# Reshaping a nanobody against a SPOR domain protein

The surface at issue was a stretch of β-strands and their neighboring loops on a SPOR domain-containing protein from Actinomycetes. It offered our binder, a nanobody, a mix of nonpolar side chains, charged groups and exposed backbone. Every structure and every change in binding described here was computed, and none was measured.

The target sequence: MARLMHVTSPEVFRAIVTTSTDGRPDFVLIYGPFEDKRQASAAITRAKRDPQRWYYGDPKPTVTGTVQRAALVWEDVE

The starting nanobody: QVQLVETGGGLVQPGGSLRLSCTASGFTFYAYQETWYRQAPGKQRELVAVITIEDGKTNYTDSVRGRFTISRDNTKNMVYLQMNSLKPEDTAVYYCNVPGYNSWGQGTQVTVSS

A model of the two together, with the target as the first chain:
């Protein structure tokens, strides 16, 4: 018996968070999916408050983020 | 609730290799990325590697670049961390996670000592 996917909203949200450190390549983390856009926004806020450092001694990184939305649409399977 | 289970840790000599595995149990959920973190005693948990599931692109912290490889087996829904050329500085508990999911497993201990 297949396990059920637990989604109760017609749409989901995610946060795209970019961390930039001088002298390092940027990296992107994608947080989600969330059923509430405020959860995606909170992920960005937490990342800005407590930014991930790749390395002890790195300068404090700059963190930017955006929230994206996707609608769930049911379609017949071919 | 999804549980992430890490396996494959152990004691190895410097220069050795280990392969860590990450499996998920519980509800099926869609993830955009899977990550490995590590936490050495007295230090904060730090990001080690990330893989984007859709396109397979990877990124690594500088201290492991060229030595560690994150990969995913889509048929088994498993994520791996191949660790080569291990150094004592790699000693830590290693955790897998999914950004945005707020549940951590017990981790797997990696100890690199002569």
């Amino acid at each position: 018996m297949a396990r059920l996917m637990h989604v109760t909203s017609p749409e989901v949200f995610r946060a795209i968070v970019t961390t930039s450190t001088d002298g390092r390549p940027d990296f992107v983390l994608i947080y989600g999916p969330f059923e509430d856009k405020r959860q995606a926004s909170a992920a960005i806020t937490r990342a800005k408050r407590d930014p991930q450092r790749w390395y002890y001694g790195d300068p404090k990184p700059t963190v930017t983020g955006t929230v994206q939305r996707a609608a769930l649409v049911w379609e017949d399977v071919e | 609730q999804v549980q992430l289970v890490e396996t494959g840790g152990g004691l190895v000599q410097p220069g050795g290799s280990l392969r860590l595995s990450c499996t998920a149990s519980g509800f099926t959920f869609y993830a955009y990325q899977e990550t490995w973190y590590r936490q050495a005693p007295g230090k904060q948990r730090e990001l080690v590697a990330v893989i984007t599931i859709e396109d397979g692109k990877t990124n690594y912290t500088d201290s492991v670049r060229g030595r560690f490889t994150i990969s995913r087996d889509n048929t088994k829904n498993m994520v791996y961390l191949q660790m080569n050329s291990l150094k004592p500085e790699d000693t830590a508990v290693y955790y897998c996670n999914v950004p945005g999911y707020n549940s951590w497993g017990q981790g797997t201990q990696v100890t690199v000592s002569s």

Residues were numbered sequentially along each chain, not by an antibody scheme. At the outset, the nanobody's loops, CDR1 to CDR3, lay mainly along target residues Val28 to Pro33, while its framework reached the target's Arg24, Phe27 and Trp54 to Tyr56. At each step a script edited the best design so far, which I'll call the parent.

## 1. Gly26His + Gly100Lys

Here's what Gly26His + Gly100Lys did to this binder: it lowered predicted affinity. In CDR1, Gly26 had made no lasting contact, while Gly100 in CDR3 had grazed the target's Tyr31, Gly32 and Phe34. The variant could not be placed reliably. A long, charged lysine may have been hard to accommodate so near the target, but either edit could have been responsible. The starting design remained the parent.

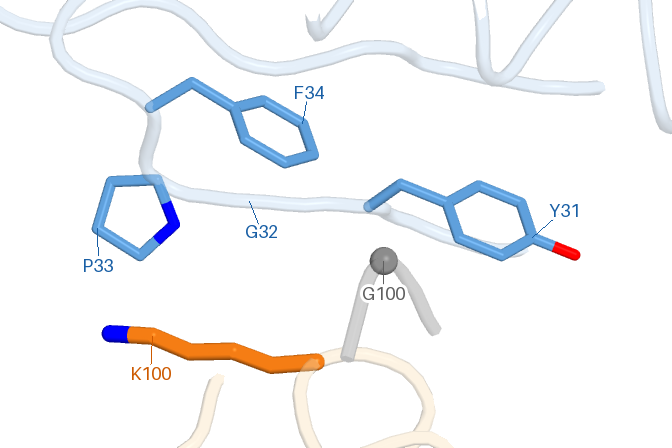
Gly100Lys, with the old residue in gray and the new side chain in orange, beside target Tyr31, Gly32, Pro33 and Phe34 in blue. Dashes in these pictures mark polar contacts in a single prediction; the text counts only contacts that most of the models share.

## 2. Gln33Trp

The Gln33Trp change seemed to hurt predicted binding. This CDR1 glutamine had hydrogen-bonded to the backbone of target Val28 and Ile30 while resting against Leu29 and Ile30. No dependable pose emerged with tryptophan. An amide can both donate and accept hydrogen bonds, which suits an exposed strand, and a bulky indole that only donates probably could not substitute. The glutamine stayed.

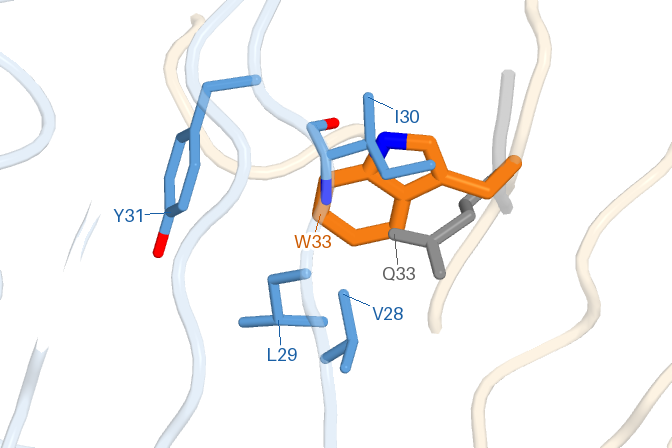
Gln33Trp, laid onto the parent's pose, with target Val28 through Tyr31.

## 3. Gln33Met + Gly100Val

Next came Gln33Met + Gly100Val, whose modelled binding was weaker than the parent's. Its position on the target was uncertain. Methionine is close to glutamine in size but cannot replace its hydrogen bonds to the target strand, and valine added branching where the binder's Gly100 had only skimmed the surface. Either might have mattered, and neither was kept.

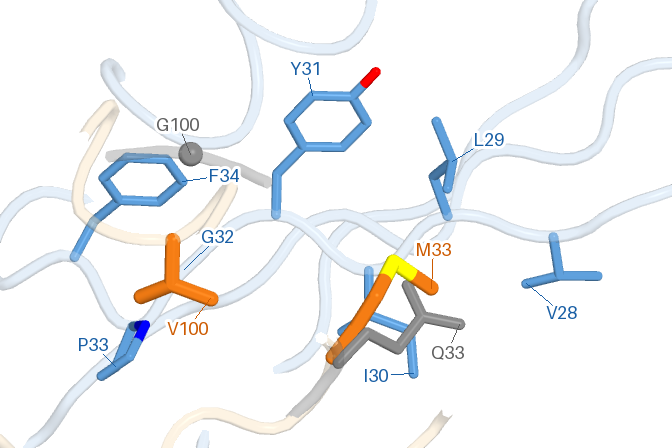
Gln33Met + Gly100Val, overlaid on the parent's pose, along target Val28 through Phe34.

## 4. Tyr30Arg + Pro99Ala

The Tyr30Arg + Pro99Ala variant underperformed the parent in predicted binding. The binder's Tyr30 had brushed target Gly32 and Pro33, and its Pro99 had leaned on target Tyr31. Alanine offers less surface and rigidity than proline, but with a new charge in CDR1 and no trustworthy pose, the cause remained open. Both edits were dropped.

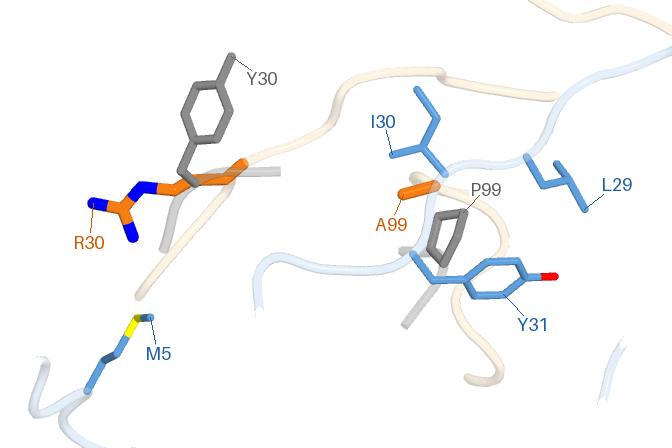
Tyr30Arg + Pro99Ala, with target Met5, Leu29, Ile30 and Tyr31.

## 5. Phe27Gln

In this binder, Phe27Gln boosted predicted binding. This CDR1 position sat at the rim of the interface, and both the old ring and the new polar amide made only glancing contact with target Leu4. The contacts therefore did not explain the gain. The Phe27Gln variant became the parent.

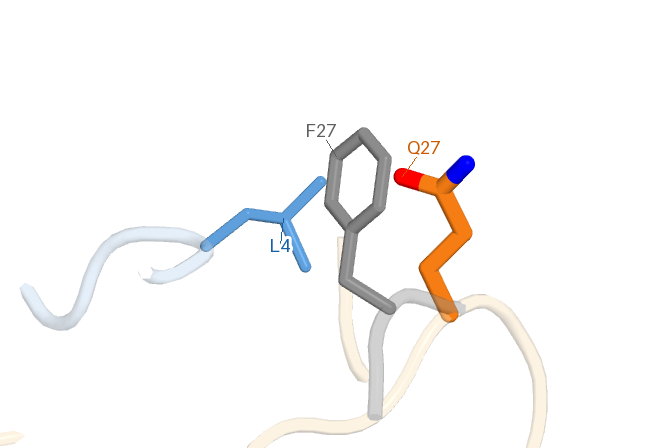
The binder's Phe27Gln edit beside target Leu4.

## 6. Asn59Ser + Pro99Arg

Relative to the parent, Asn59Ser + Pro99Arg was predicted to strongly disfavor complex formation. Asn59 in CDR2 had lightly touched target Asp26, Phe27 and Trp54, while Pro99 in CDR3 had rested on target Tyr31. The variant found no convincing placement. Arginine may have been too long for the proline's niche, although this step did not separate the edits. The parent stood.

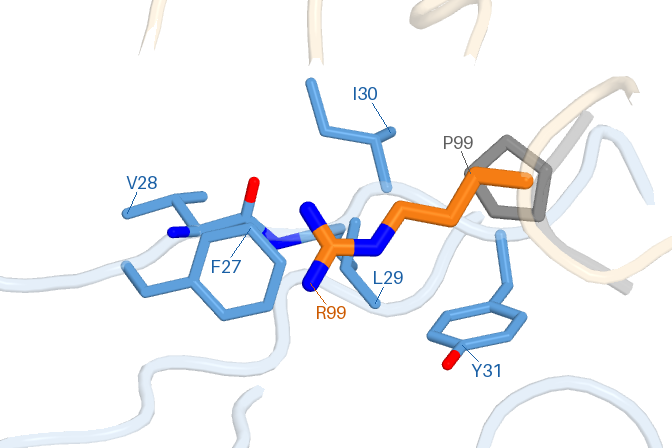
Pro99Arg, superimposed on the parent's pose, with target Phe27 through Tyr31.

## 7. Phe29Asp + Tyr32Leu

Here's what Phe29Asp + Tyr32Leu did: it lowered the expected affinity. In CDR1, Phe29 had met target Ala2, and Tyr32 had spread across target Arg14, Ile30, Gly32 and Pro33. The new contacts could not be assigned with confidence. Trading both rings for a small acid and an aliphatic side chain plausibly spoiled the fit, and the pair was discarded.

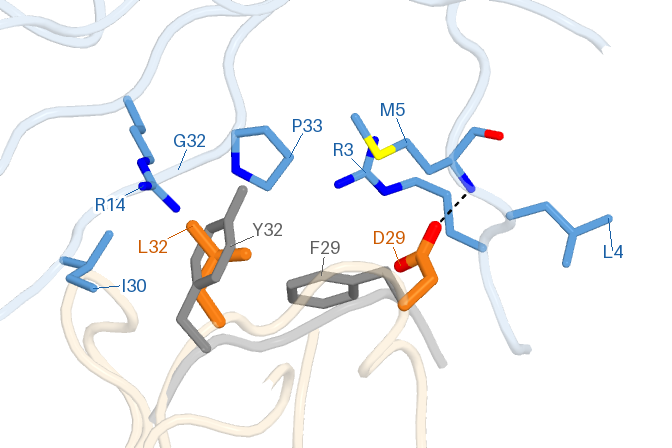
Phe29Asp + Tyr32Leu, with target residues including Arg14, Ile30, Gly32 and Pro33.

## 8. Asn102Tyr

The Asn102Tyr change seemed to do little to computed binding. In CDR3, the asparagine had scarcely reached target Met1, whereas the tyrosine lay against target Arg46. Aromatic rings often pair well with arginine, but this contact outside the main site brought no clear benefit. The parent kept its asparagine.

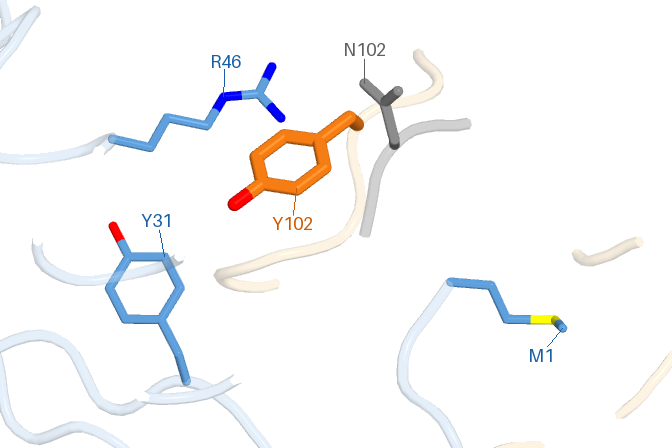
Asn102Tyr among target Met1, Tyr31 and Arg46.

## 9. Phe29Leu + Gln33Arg

Then it was the turn of Phe29Leu + Gln33Arg, and its predicted binding was far weaker than the parent's. The binder gave up both the ring beside target Ala2 and the amide bonded to the backbone of target Val28 and Ile30. No reliable pose remained. Arginine's side chain cannot accept hydrogen bonds, so it may have suited that strand poorly, though the leucine could also have contributed. Neither edit went forward.

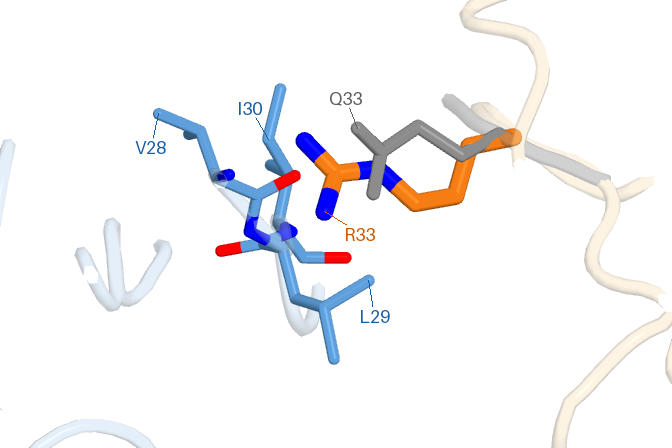
Gln33Arg, laid onto the parent's pose, against target Val28, Leu29 and Ile30.

## 10. Tyr32Gln + Pro99Asn

The Tyr32Gln + Pro99Asn variant outperformed the parent in modelled binding. Where the tyrosine had simply covered the surface, the binder's Gln32 hydrogen-bonded to target Arg14 and the backbone of target Gly32, still touching Ile30. Its Asn99 exchanged proline's contact with target Tyr31 for hydrogen bonds to that same glycine, through both side chain and backbone. Proline, remember, has no backbone NH to donate.

The pose shifted. The binder's Phe29, Val50 and Tyr101 picked up contacts with target Pro33, Leu29 and Gly32, respectively, while its Thr61 lost a hydrogen bond to the backbone of target Trp54. Satisfying exposed polar groups probably helped, but the credit belonged to the pair. Both edits entered the parent.

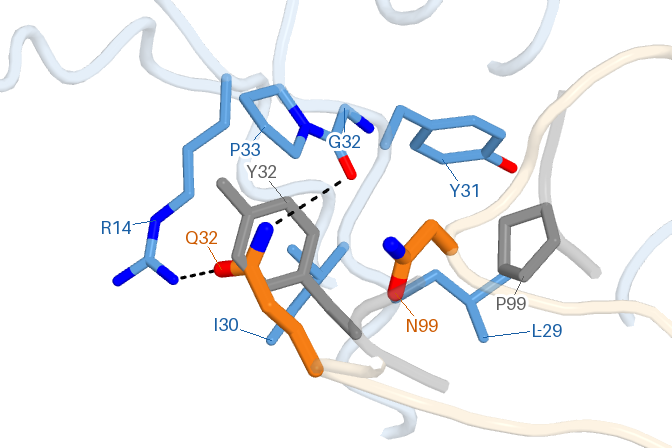
Tyr32Gln + Pro99Asn, with target Arg14 and Leu29 through Pro33.

## 11. Phe29Leu + Gly100Ala

In this binder, Phe29Leu + Gly100Ala sharply reduced predicted binding. The binder's Phe29 had by now nestled against target Met5, Val12 and Pro33, but leucine merely grazed Val7. The alanine met target Tyr31. Despite some added contacts elsewhere, the binder's Gln32 lost its hydrogen bond to target Gly32, and its Val50 left target Leu29. Those losses apparently outweighed the gains, and the parent was retained.

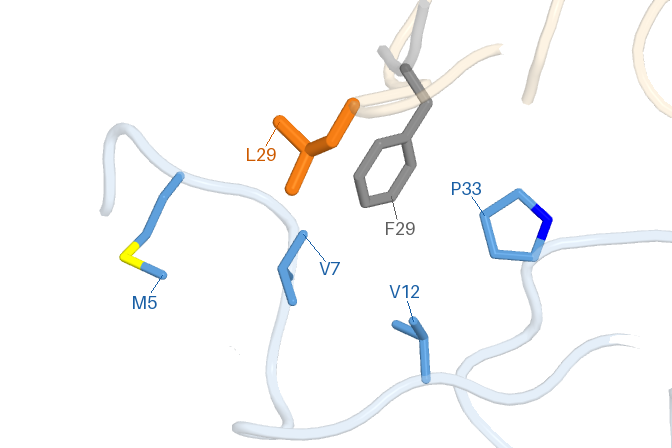
Phe29Leu near target Met5, Val7, Val12 and Pro33.

## 12. Gly100Ala

Relative to the parent, Gly100Ala alone was predicted to disfavor complex formation. The glycine had skimmed target Ile30 and Tyr31, and alanine pressed against Tyr31 in a shifted pose. The binder's Tyr30 and Thr61 gained contacts, but its Phe29 left target Pro33, and the same Gln32 hydrogen bond and Val50 contact were lost as before.

Even a methyl group seemed enough to disturb the seating. Since the drop was smaller than in step 11, Phe29Leu had probably added a cost of its own there. The glycine stayed.

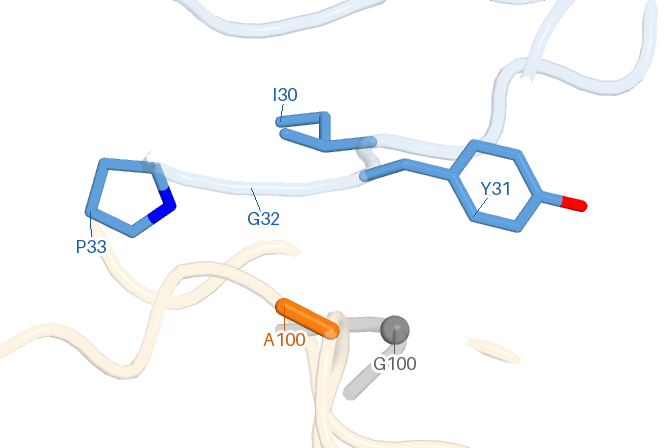
Gly100Ala beside target Ile30 through Pro33.

## 13. Val50Ile + Asn59Ser

Here's what Val50Ile + Asn59Ser did: it raised predicted affinity. In CDR2, isoleucine kept valine's contacts with target Phe27 and Leu29, and position 59 switched from target Phe27 to Trp54. As the pose adjusted, the framework's Tyr37, Lys43 and Glu46 gained contacts with target Gln52, Tyr56 and Trp54, respectively, while the binder's Tyr101 no longer lay against target Pro33.

A slightly larger nonpolar side chain and a smaller polar one may together have seated the framework better on the target's aromatic loop. Both were carried forward.

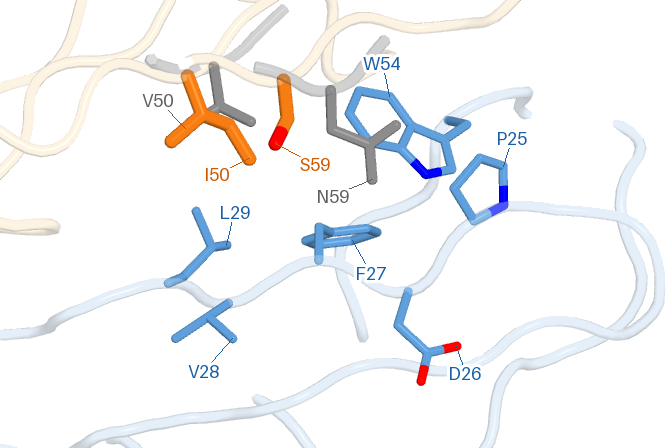
Val50Ile + Asn59Ser, with target Pro25 through Leu29 and Trp54.

## 14. Phe29Val + Tyr101Lys

The Phe29Val + Tyr101Lys change seemed to hurt computed binding badly. The binder's Phe29 had rested on target Pro33 and Glu35. Its Tyr101, in CDR3, had covered target Gly32 and Phe34 and hydrogen-bonded to the backbone of Pro33. The variant had no well-defined pose, perhaps because both rings holding this target loop were gone. It was set aside.

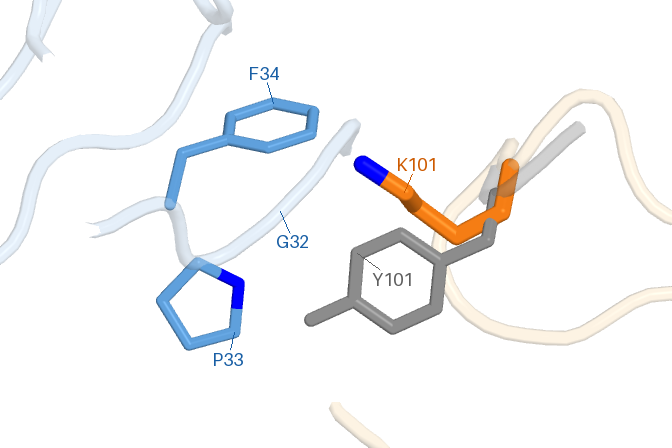
Tyr101Lys, overlaid on the parent's pose, with target Gly32, Pro33 and Phe34.

## 15. Tyr101Phe

For the Tyr101Phe variant, predicted binding was weaker than the parent's. The ring still met target Gly32, but the hydrogen bond to Pro33 and the contact with Phe34 disappeared, and the binder's Phe29 also slipped off target Pro33. Only a hydroxyl had been removed, which suggested that it helped anchor this part of the interface. The tyrosine was kept.

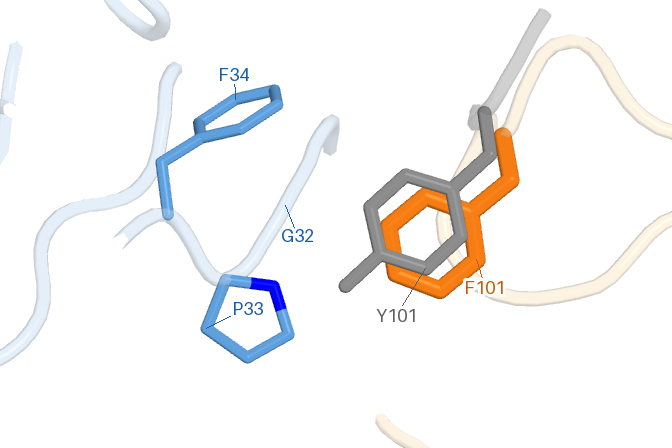
Tyr101Phe beside target Gly32, Pro33 and Phe34.

## 16. Phe29Met + Tyr30Ile

The Phe29Met + Tyr30Ile variant roughly paralleled the parent in modelled binding. Methionine preserved the contacts with target Pro33 and Glu35, so a long, flexible nonpolar side chain could apparently stand in for the ring. The binder's position 30 stayed peripheral, with isoleucine just brushing target Met5 and Pro33. The parent was unchanged.

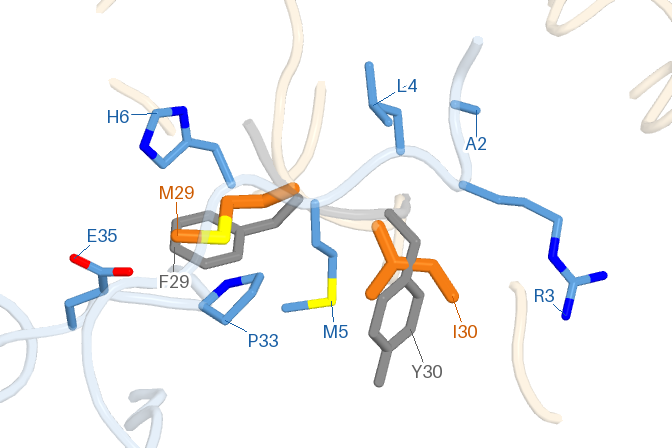
Phe29Met + Tyr30Ile, with target Ala2 through His6, Pro33 and Glu35.

## 17. Phe29Tyr + Ile50Trp

In this binder, Phe29Tyr + Ile50Trp greatly reduced expected binding. The isoleucine had fitted against target Phe27 and Leu29, where tryptophan may have been too large. The tyrosine also added a hydroxyl to the ring that had faced target Pro33 and Glu35. Without a credible pose or separate tests, the blame could not be divided, and both edits were dropped.

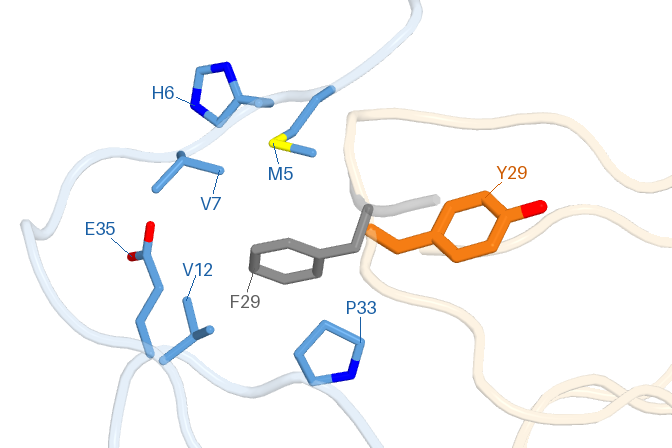
Phe29Tyr, laid onto the parent's pose, with target residues including Met5, Val12, Pro33 and Glu35.

## 18. Tyr30Ser

Relative to the parent, Tyr30Ser was predicted to leave complex formation essentially unaffected. The tyrosine had only grazed target Pro33, and serine made no persistent contact, while the binder's Tyr101 settled against that proline. The ring at position 30 seemed to contribute little. The edit was not adopted.

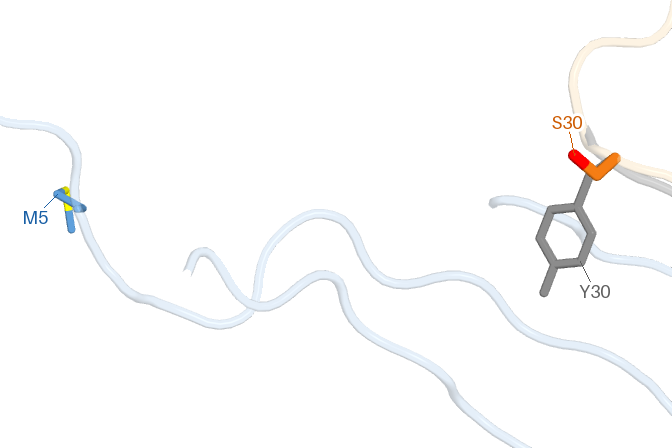
Tyr30Ser, shown with target Met5.

## 19. Gln32Trp

Here's what Gln32Trp did: it lowered predicted affinity steeply. The glutamine had hydrogen-bonded to target Arg14 and the backbone of Gly32 while touching Pro33. The variant could not be positioned with confidence. Tryptophan is much larger and lacks a side-chain acceptor for the arginine, which plausibly made it a poor match. The glutamine remained.

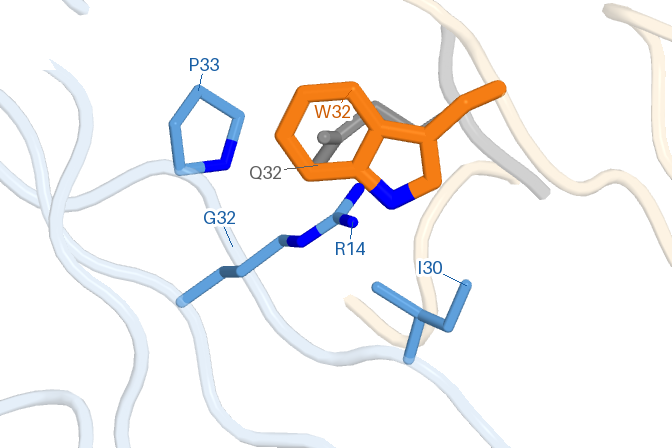
Gln32Trp among target Arg14, Ile30, Gly32 and Pro33.

## What this target wanted

The best design came from step 13 and carried Phe27Gln + Tyr32Gln + Val50Ile + Asn59Ser + Pro99Asn. Its predicted binding was far better than that of the start, though its interface was modelled with only moderate confidence.

The final nanobody: QVQLVETGGGLVQPGGSLRLSCTASGQTFYAQQETWYRQAPGKQRELVAIITIEDGKTSYTDSVRGRFTISRDNTKNMVYLQMNSLKPEDTAVYYCNVNGYNSWGQGTQVTVSS

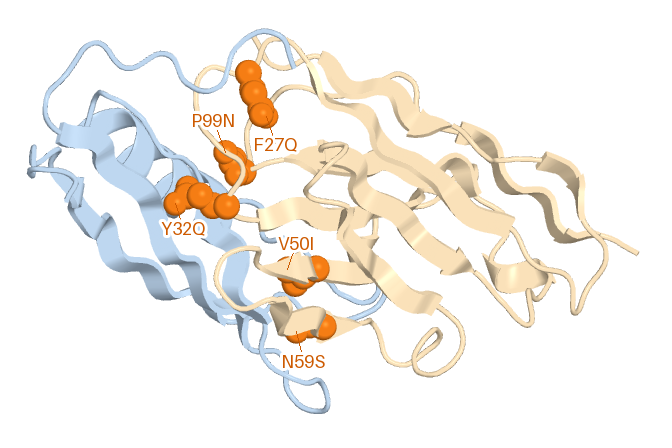
The final complex, with the target in pale blue, the binder in pale orange and side chains that differ from the start as orange spheres.

The predictions favored a binder that hydrogen-bonded to the target's exposed backbone. The binder's Gln33 served target Val28 and Ile30, its Gln32 and Asn99 converged on target Gly32, and its Tyr101 reached target Pro33. That meant amides at the first three positions and a ring with a hydroxyl at the last.

Around that core, they favored phenylalanine or methionine at binder position 29, and the pairing of Ile50 with Ser59 against target Phe27, Leu29 and Trp54. The framework covered the target loop from Gln52 to Tyr56, and the binder's Glu54 and Asp62 formed salt bridges with target Arg14 and Arg24, although no edit tested those binder residues. Binder positions 30 and 102 appeared tolerant, and glutamine was preferred at 27 for no evident structural reason.

The predictions argued against replacing the binder's Gln33, putting tryptophan at 32, removing the hydroxyl at 101 or adding even a methyl group at Gly100. From paired edits only, they also cautioned against shorter side chains at 29 and great bulk at 50. On this surface, they favored added contact when it left the hydrogen bonds at the center intact.